The starting design is a 72-residue helical minibinder that finds no well-defined position on its target, a ribbon-helix-helix domain-containing protein from Gammaproteobacteria. Nothing here is measured: every structure and effect is a prediction.

Target sequence: MCTVFSGQNPFNYTSSARSLRICGHVTSIRLENKFWEILENLASTQEKTLGQFISKLYMEALDHQIDMKNFSSLLRCSCLIHLENTLGQVSAA

Starting design: HEEEEEEEELLEKLRRIFKDLQSLRKILDVMKEEFAKDAKKYSPEEVKKIEKFWKEIDERIDKLLKEVEKLQ

Here is the predicted structure of the unmutated complex.
Amino acid sequence: MCTVFSGQNPFNYTSSARSLRICGHVTSIRLENKFWEILENLASTQEKTLGQFISKLYMEALDHQIDMKNFSSLLRCSCLIHLENTLGQVSAA
Amino acid sequence: HEEEEEEEELLEKLRRIFKDLQSLRKILDVMKEEFAKDAKKYSPEEVKKIEKFWKEIDERIDKLLKEVEKLQ
Repeated sequence: MCTVFSGQNPFNYTSSARSLRICGHVTSIRLENKFWEILENLASTQEKTLGQFISKLYMEALDHQIDMKNFSSLLRCSCLIHLENTLGQVSAA
Repeated sequence: HEEEEEEEELLEKLRRIFKDLQSLRKILDVMKEEFAKDAKKYSPEEVKKIEKFWKEIDERIDKLLKEVEKLQ
């Protein structure tokens, strides 16, 4: 079947659930595959596994009393902030 | 030239950022459509937070795309 949306990978739009050990608890998180890709890149830039990085964000969210129903949204925001920070580094060059 | 190699690396990062932003914009549109179908599962307070989140994400993506255009 032909490529949909001219260079867009349909897999990016589908969600995947991943079971991660977060602060001693196995938690299932569902995100779109493109966000998982960006999160893995982000974790790698901090020399962390994906689970280590997400555990760090989870602890920071608890410290700031962020509603955990919105943790997936926090992860998506982290991806955008990562892209924004990377763009800022390019702009400063 | 060391400066030339650094410039090419920065341009590659810029191209990747642009492509990622376009992909995220598309995914956001799909997520908004799926949210609208499932809105009854959420409390009014949750709906308000989610709509505010979508608005903030739209604005941030627009800002970043404009910055990418300025650097090209």

Substitutions are always in the binder, and each trial is made on, and compared with, the best design so far.

## Trial 1: position 57

How does predicted affinity change with I57D?

Result: It rises, and I57D is carried forward. The design now takes a defined position, with D57 on its second helix lying against target L80. Aspartate is an unexpected partner for leucine, and this contact alone does not explain the gain.

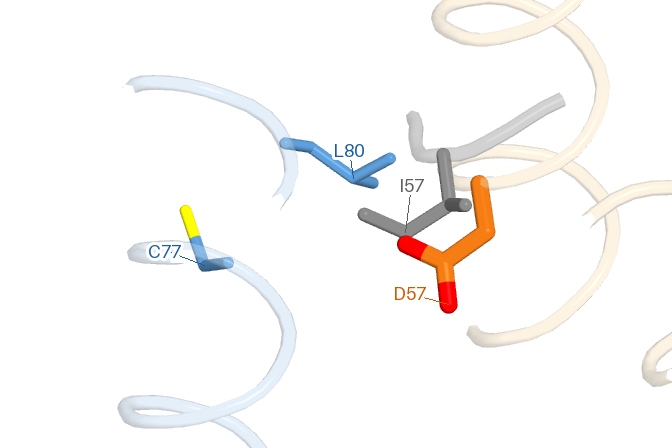
I57D near target C77 and L80, with the old side chain gray, the new one orange and target residues blue, as in all close-ups. Each close-up shows one of several predicted models, with close polar atoms joined by dashes; a bond that most other predictions lack is treated as absent in the text.

## Trial 2: positions 67 and 68

Suppose E67W/V68M were introduced. What would happen to binding?

Result: It is predicted to weaken, so the pair is dropped. Both positions still touch target L87, and the tryptophan also reaches G88 and S91. Despite the wider contact, one or both larger side chains may fit this helical surface poorly.

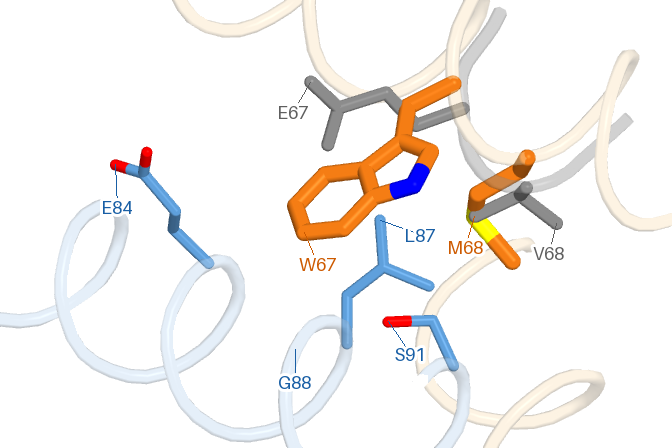
E67W/V68M with target E84, L87, G88 and S91.

## Trial 3: positions 24 and 60

Does L24E/R60Y damage the interface?

Result: Yes, predicted binding suffers badly, and the pair is rejected. Binder L24 rests on target K34, F35 and I38, while binder R60 lies against L80 and forms a salt bridge with E84. The variant has no reliable placement. Adding charge to a largely hydrophobic patch or removing the salt bridge could each be responsible.

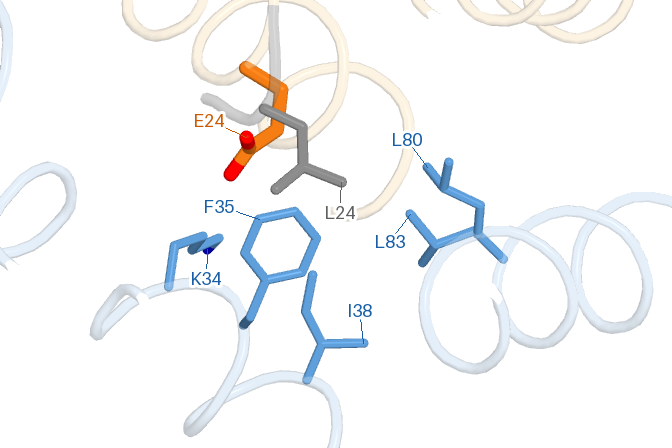
L24E, laid onto the earlier design's pose, with target K34, F35, I38, L80 and L83.

## Trial 4: position 57

With D57N, does the binder become less sticky toward the target?

Result: Yes, it is predicted to be less sticky, so D57 stays. Asparagine touches target L80 just as aspartate does. The two are similar in shape, which suggests that the negative charge matters, although D57 shows no salt bridge to the target.

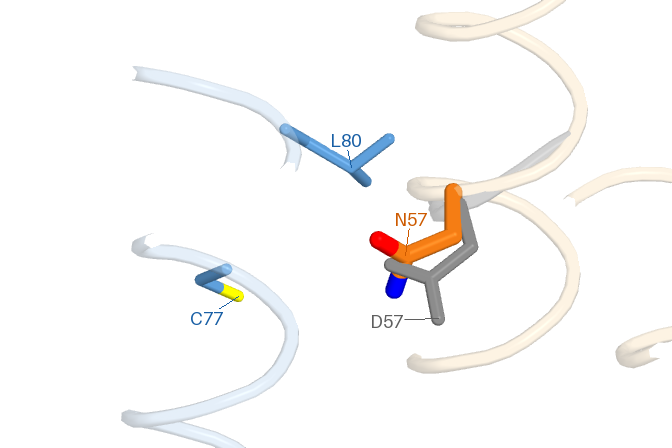
D57N beside target C77 and L80.

## Trial 5: positions 16 and 33

What does R16G/E33Y do to predicted affinity?

Result: It holds about steady, and the pair is not adopted. Glycine gives up the salt bridge between binder R16 and target E37, while position 33 has no lasting target contact before or after. That salt bridge appears dispensable.

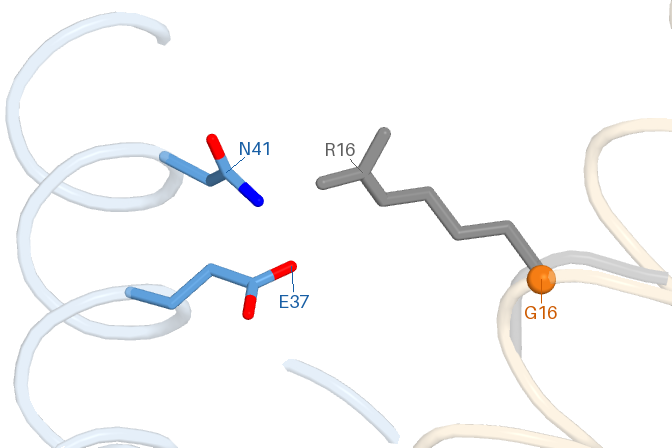
R16G with target E37 and N41.

## Trial 6: positions 14 and 31

Suppose the binder carried L14F/M31K. How would it bind?

Result: Binding is expected to weaken, and the pair is discarded. Phenylalanine keeps the leucine's contact with target V90 and adds L87. Binder M31 only grazes target E32; lysine forms a salt bridge there but also sits near positively charged R76. Repulsion or the bulkier ring may outweigh the new contacts.

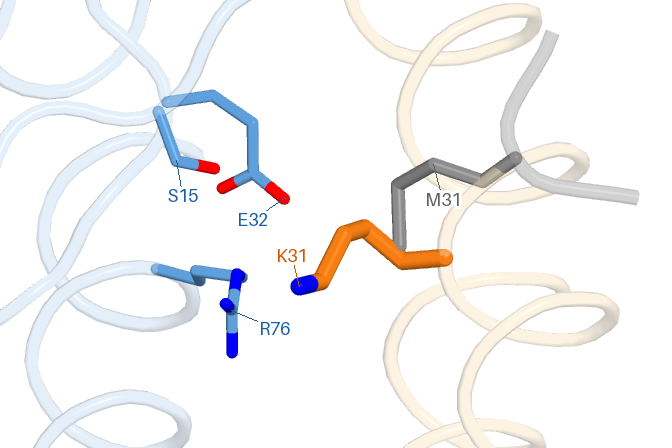
M31K among target S15, E32 and R76.

## Trial 7: position 23

Does S23I harm the interface?

Result: No, predicted binding benefits, and S23I is kept. On the binder's first helix, serine touches only target K34, whereas isoleucine also reaches N12 and Y13. Its branched hydrocarbon plausibly covers the tyrosine and the lysine's stem better. Elsewhere, binder F53 gains target N70, while binder D20 and E67 lose L83 and L87, respectively.

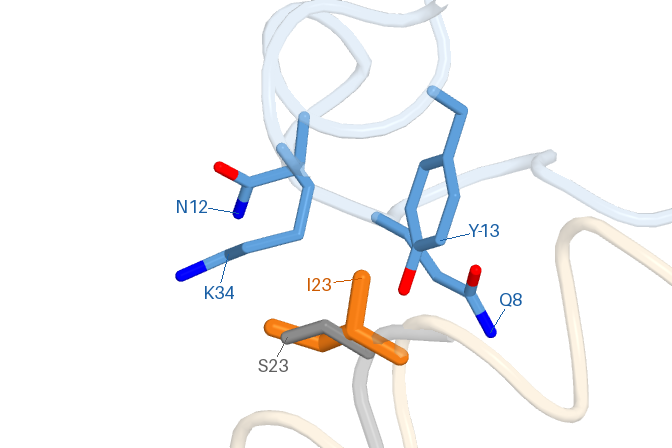
S23I with target Q8, N12, Y13 and K34.

## Trial 8: positions 23 and 60

Is the I23Y/R60Q variant less sticky?

Result: Yes, far less in the prediction, so it is set aside. Binder I23 sits against target N12, Y13 and K34, and binder R60 touches L80 and pairs with E84; the variant cannot be placed with confidence. Tyrosine may be too large, or neutral glutamine may be a poor partner for E84. The trial cannot separate the two.

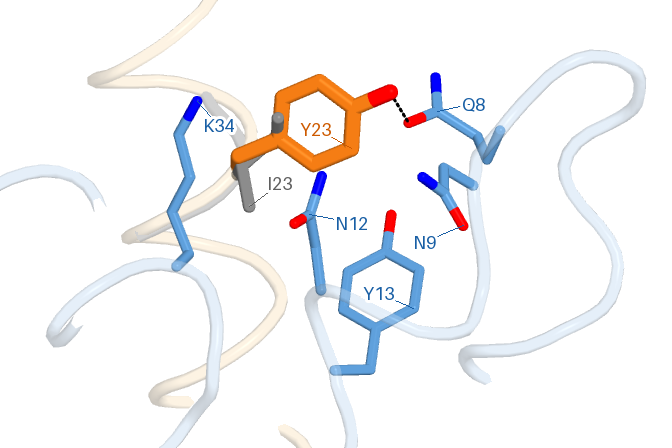
I23Y with target Q8, N9, N12, Y13 and K34.

## Trial 9: position 57

With isoleucine now at 23, how does D57N affect predicted affinity?

Result: It falls sharply, and D57 remains. Position 57 still touches target L80, but the shifts that accompany S23I reverse: binder F53 leaves N70, and binder D20 and E67 return to L83 and L87. The charge may influence how the whole binder sits.

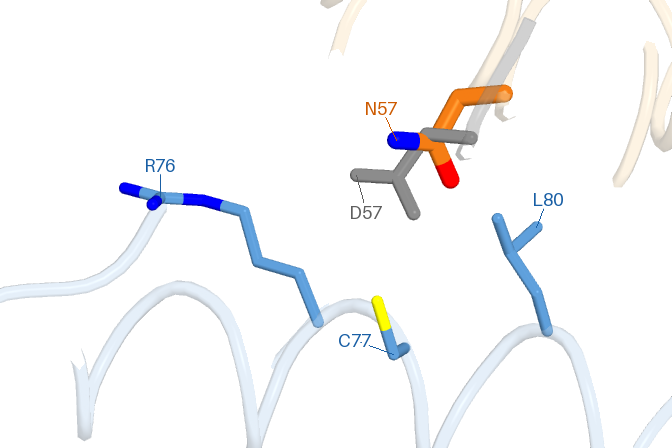
D57N near target R76, C77 and L80.

## Trial 10: position 24

What would happen to binding if L24E were introduced alone?

Result: It is predicted to weaken greatly, and L24E is rejected. Leucine's contacts with target K34, F35 and I38 give way to an uncertain placement. This substitution is thus harmful even with R60 intact, probably because burying a carboxylate against phenylalanine and isoleucine is costly.

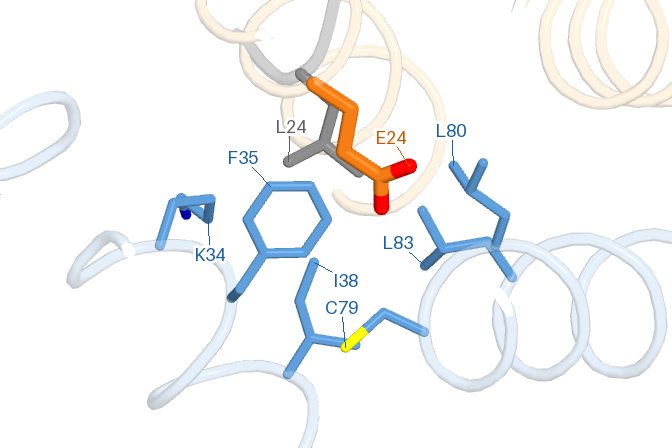
L24E, overlaid on the earlier design's pose, with target K34, F35, I38, C79, L80 and L83.

## Trial 11: position 33

Does E33Y by itself damage the interface?

Result: No, predicted binding stays about the same, and E33 is retained. The glutamate just brushes target V4, and tyrosine finds no consistent partner. This position seems too peripheral for an aromatic ring to help.

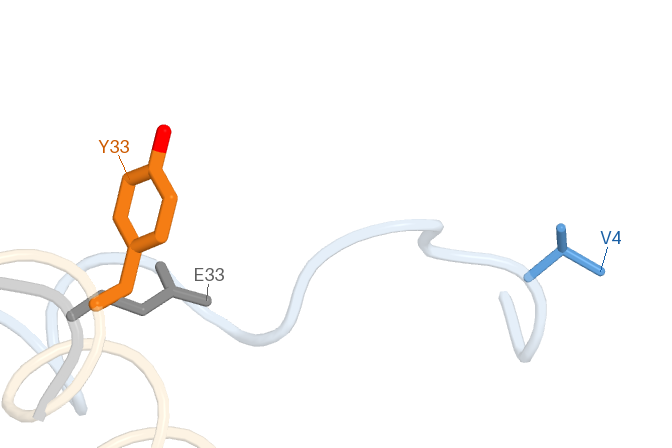
E33Y with target V4.

## Trial 12: positions 10 and 24

Does L10K/L24A make the binder less sticky?

Result: No, it is predicted to be stickier, and both substitutions are carried forward. Position 10 keeps target V90 but loses A93. Position 24 keeps F35 but loses K34 and I38, while binder D20 regains L83. Alanine stays nonpolar and may let the helix settle closer, but either substitution could account for the gain.

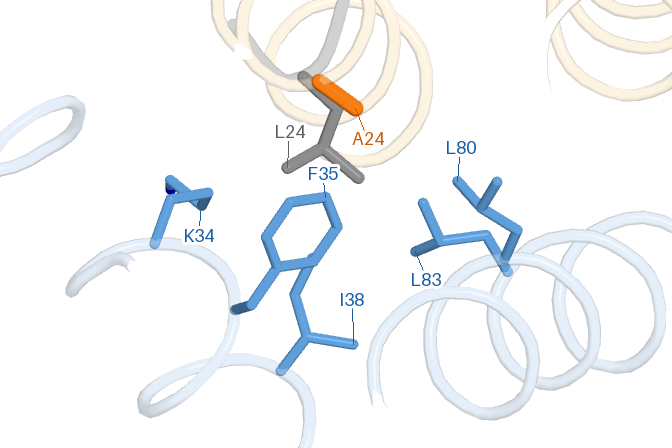
L24A with target K34, F35, I38, L80 and L83.

## Trial 13: position 57

With L10K/L24A in place, what does D57N do to predicted affinity?

Result: It drops steeply, so aspartate stays. The contact with target L80 persists, but binder F53 again loses N70. Binder D20 moves away from I38 and the like-charged E37, and binder K26 picks up V4. Once more, removing the charge seems to alter the fit well beyond position 57.

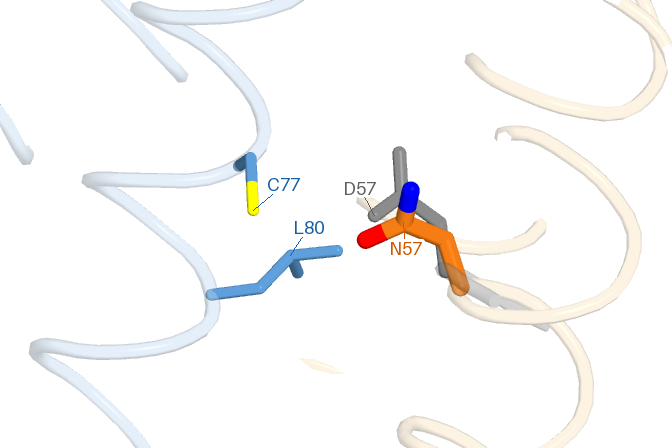
D57N next to target C77 and L80.

## Trial 14: positions 10 and 14

Suppose K10F/L14Y were introduced. How would binding respond?

Result: It is expected to be much weaker, and the pair is dropped. Both original residues rest on target V90. Phenylalanine keeps that contact, but tyrosine hardly makes it, and the distant salt bridge from binder E46 to target K69 disappears. One or both rings may disturb the helix's seating.

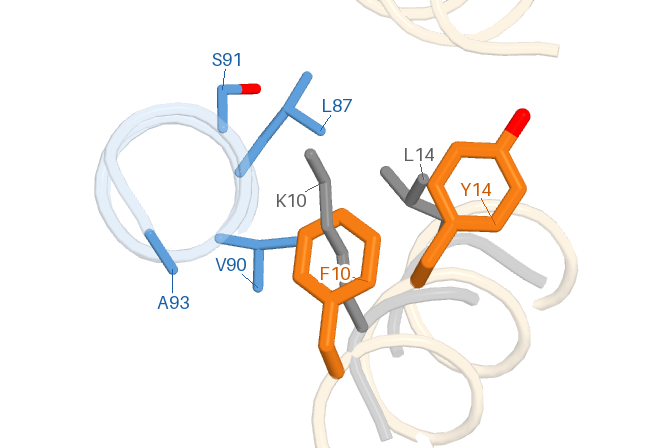
K10F/L14Y with target L87, V90, S91 and A93.

## Trial 15: position 57

Does D57P hurt the interface?

Result: Yes, modelled binding suffers, and proline is rejected. It touches target C77 instead of L80, and binder E46 loses its salt bridge to K69. Like isoleucine and asparagine, proline lacks the negative charge, and it may also distort the second helix.

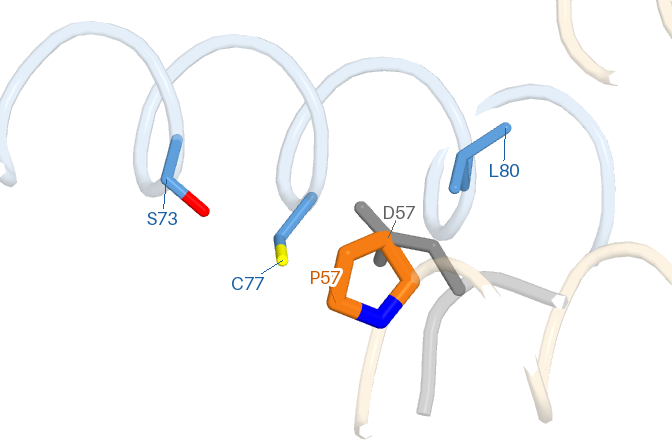
D57P with target S73, C77 and L80.

## Trial 16: positions 31 and 66

With M31L/K66A, is the binder less sticky?

Result: No, the prediction makes it stickier, and both substitutions are kept. Leucine lies against target R76, as methionine does by this stage, and position 66 has no persistent target contact either way. Binder E67 regains L87, while binder D20 loses I38. Leucine and alanine both favor helices, which may help, but the contacts do not single out a cause.

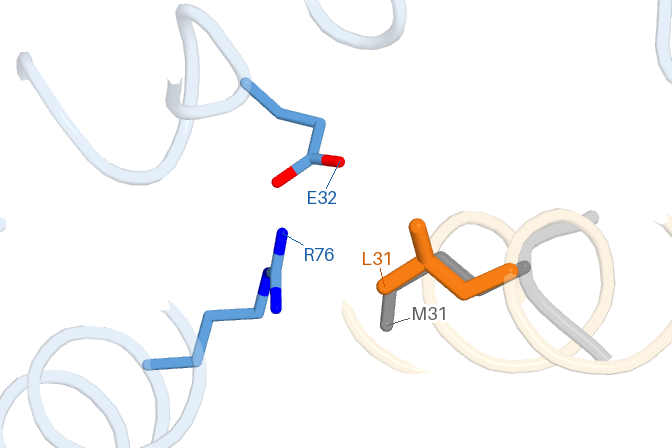
M31L beside target E32 and R76.

## Trial 17: positions 17 and 68

How does predicted affinity respond to I17Q/V68N?

Result: It falls a long way, and the pair is discarded. Binder I17 covers target T86 and L87; glutamine keeps L87 and hydrogen-bonds to the backbone of L83, but loses T86. At 68, valine's contact with L87 dwindles to a graze with asparagine. The hydrogen bond apparently cannot repay the lost hydrophobic packing.

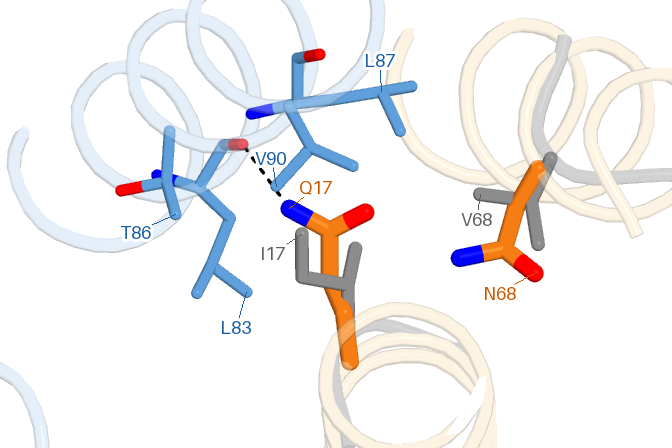
I17Q/V68N with target L83, T86, L87 and V90.

## The best design and what the target wants

The best design overall comes from trial 16 and carries L10K/S23I/L24A/M31L/I57D/K66A. It has a confidently modelled interface and is predicted to bind far better than the start.

Final design: HEEEEEEEEKLEKLRRIFKDLQIARKILDVLKEEFAKDAKKYSPEEVKKIEKFWKEDDERIDKLLAEVEKLQ

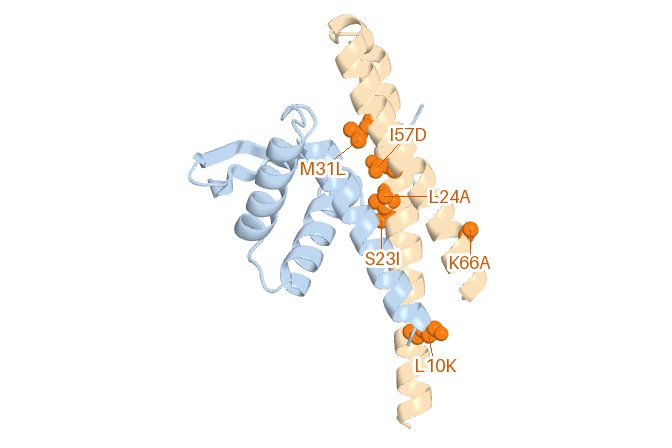
The whole final complex, with the target pale blue, the binder pale orange and side chains that differ from the start as orange spheres.

The predictions favor two binder helices covering the target's helical stretch from L80 to V90, largely with aliphatic side chains. Binder L14 meets V90, I17 and V68 meet L87, L21 meets L83, and I61 meets L80. Further along the first helix, isoleucine suits position 23 against target N12, Y13 and K34. Binder I27 and A24 cover F35, and L31 lies against R76.

Among charged residues, the clearest predicted preference is for aspartate at 57, which outperforms isoleucine, asparagine and proline. Salt bridges link binder R60 and K63 to target E84, binder D20 to K34, and binder E46 to K69. R60 looks worth keeping, though it is never changed alone.

The predictions argue against glutamate at 24 and against removing the charge at 57. On evidence from paired substitutions only, they also disfavor aromatic rings at 10, 14, 23 and 67, lysine at 31, and polar amides at 17 and 68. For this target, they favor a snug fit over bulkier side chains that simply reach more of its surface.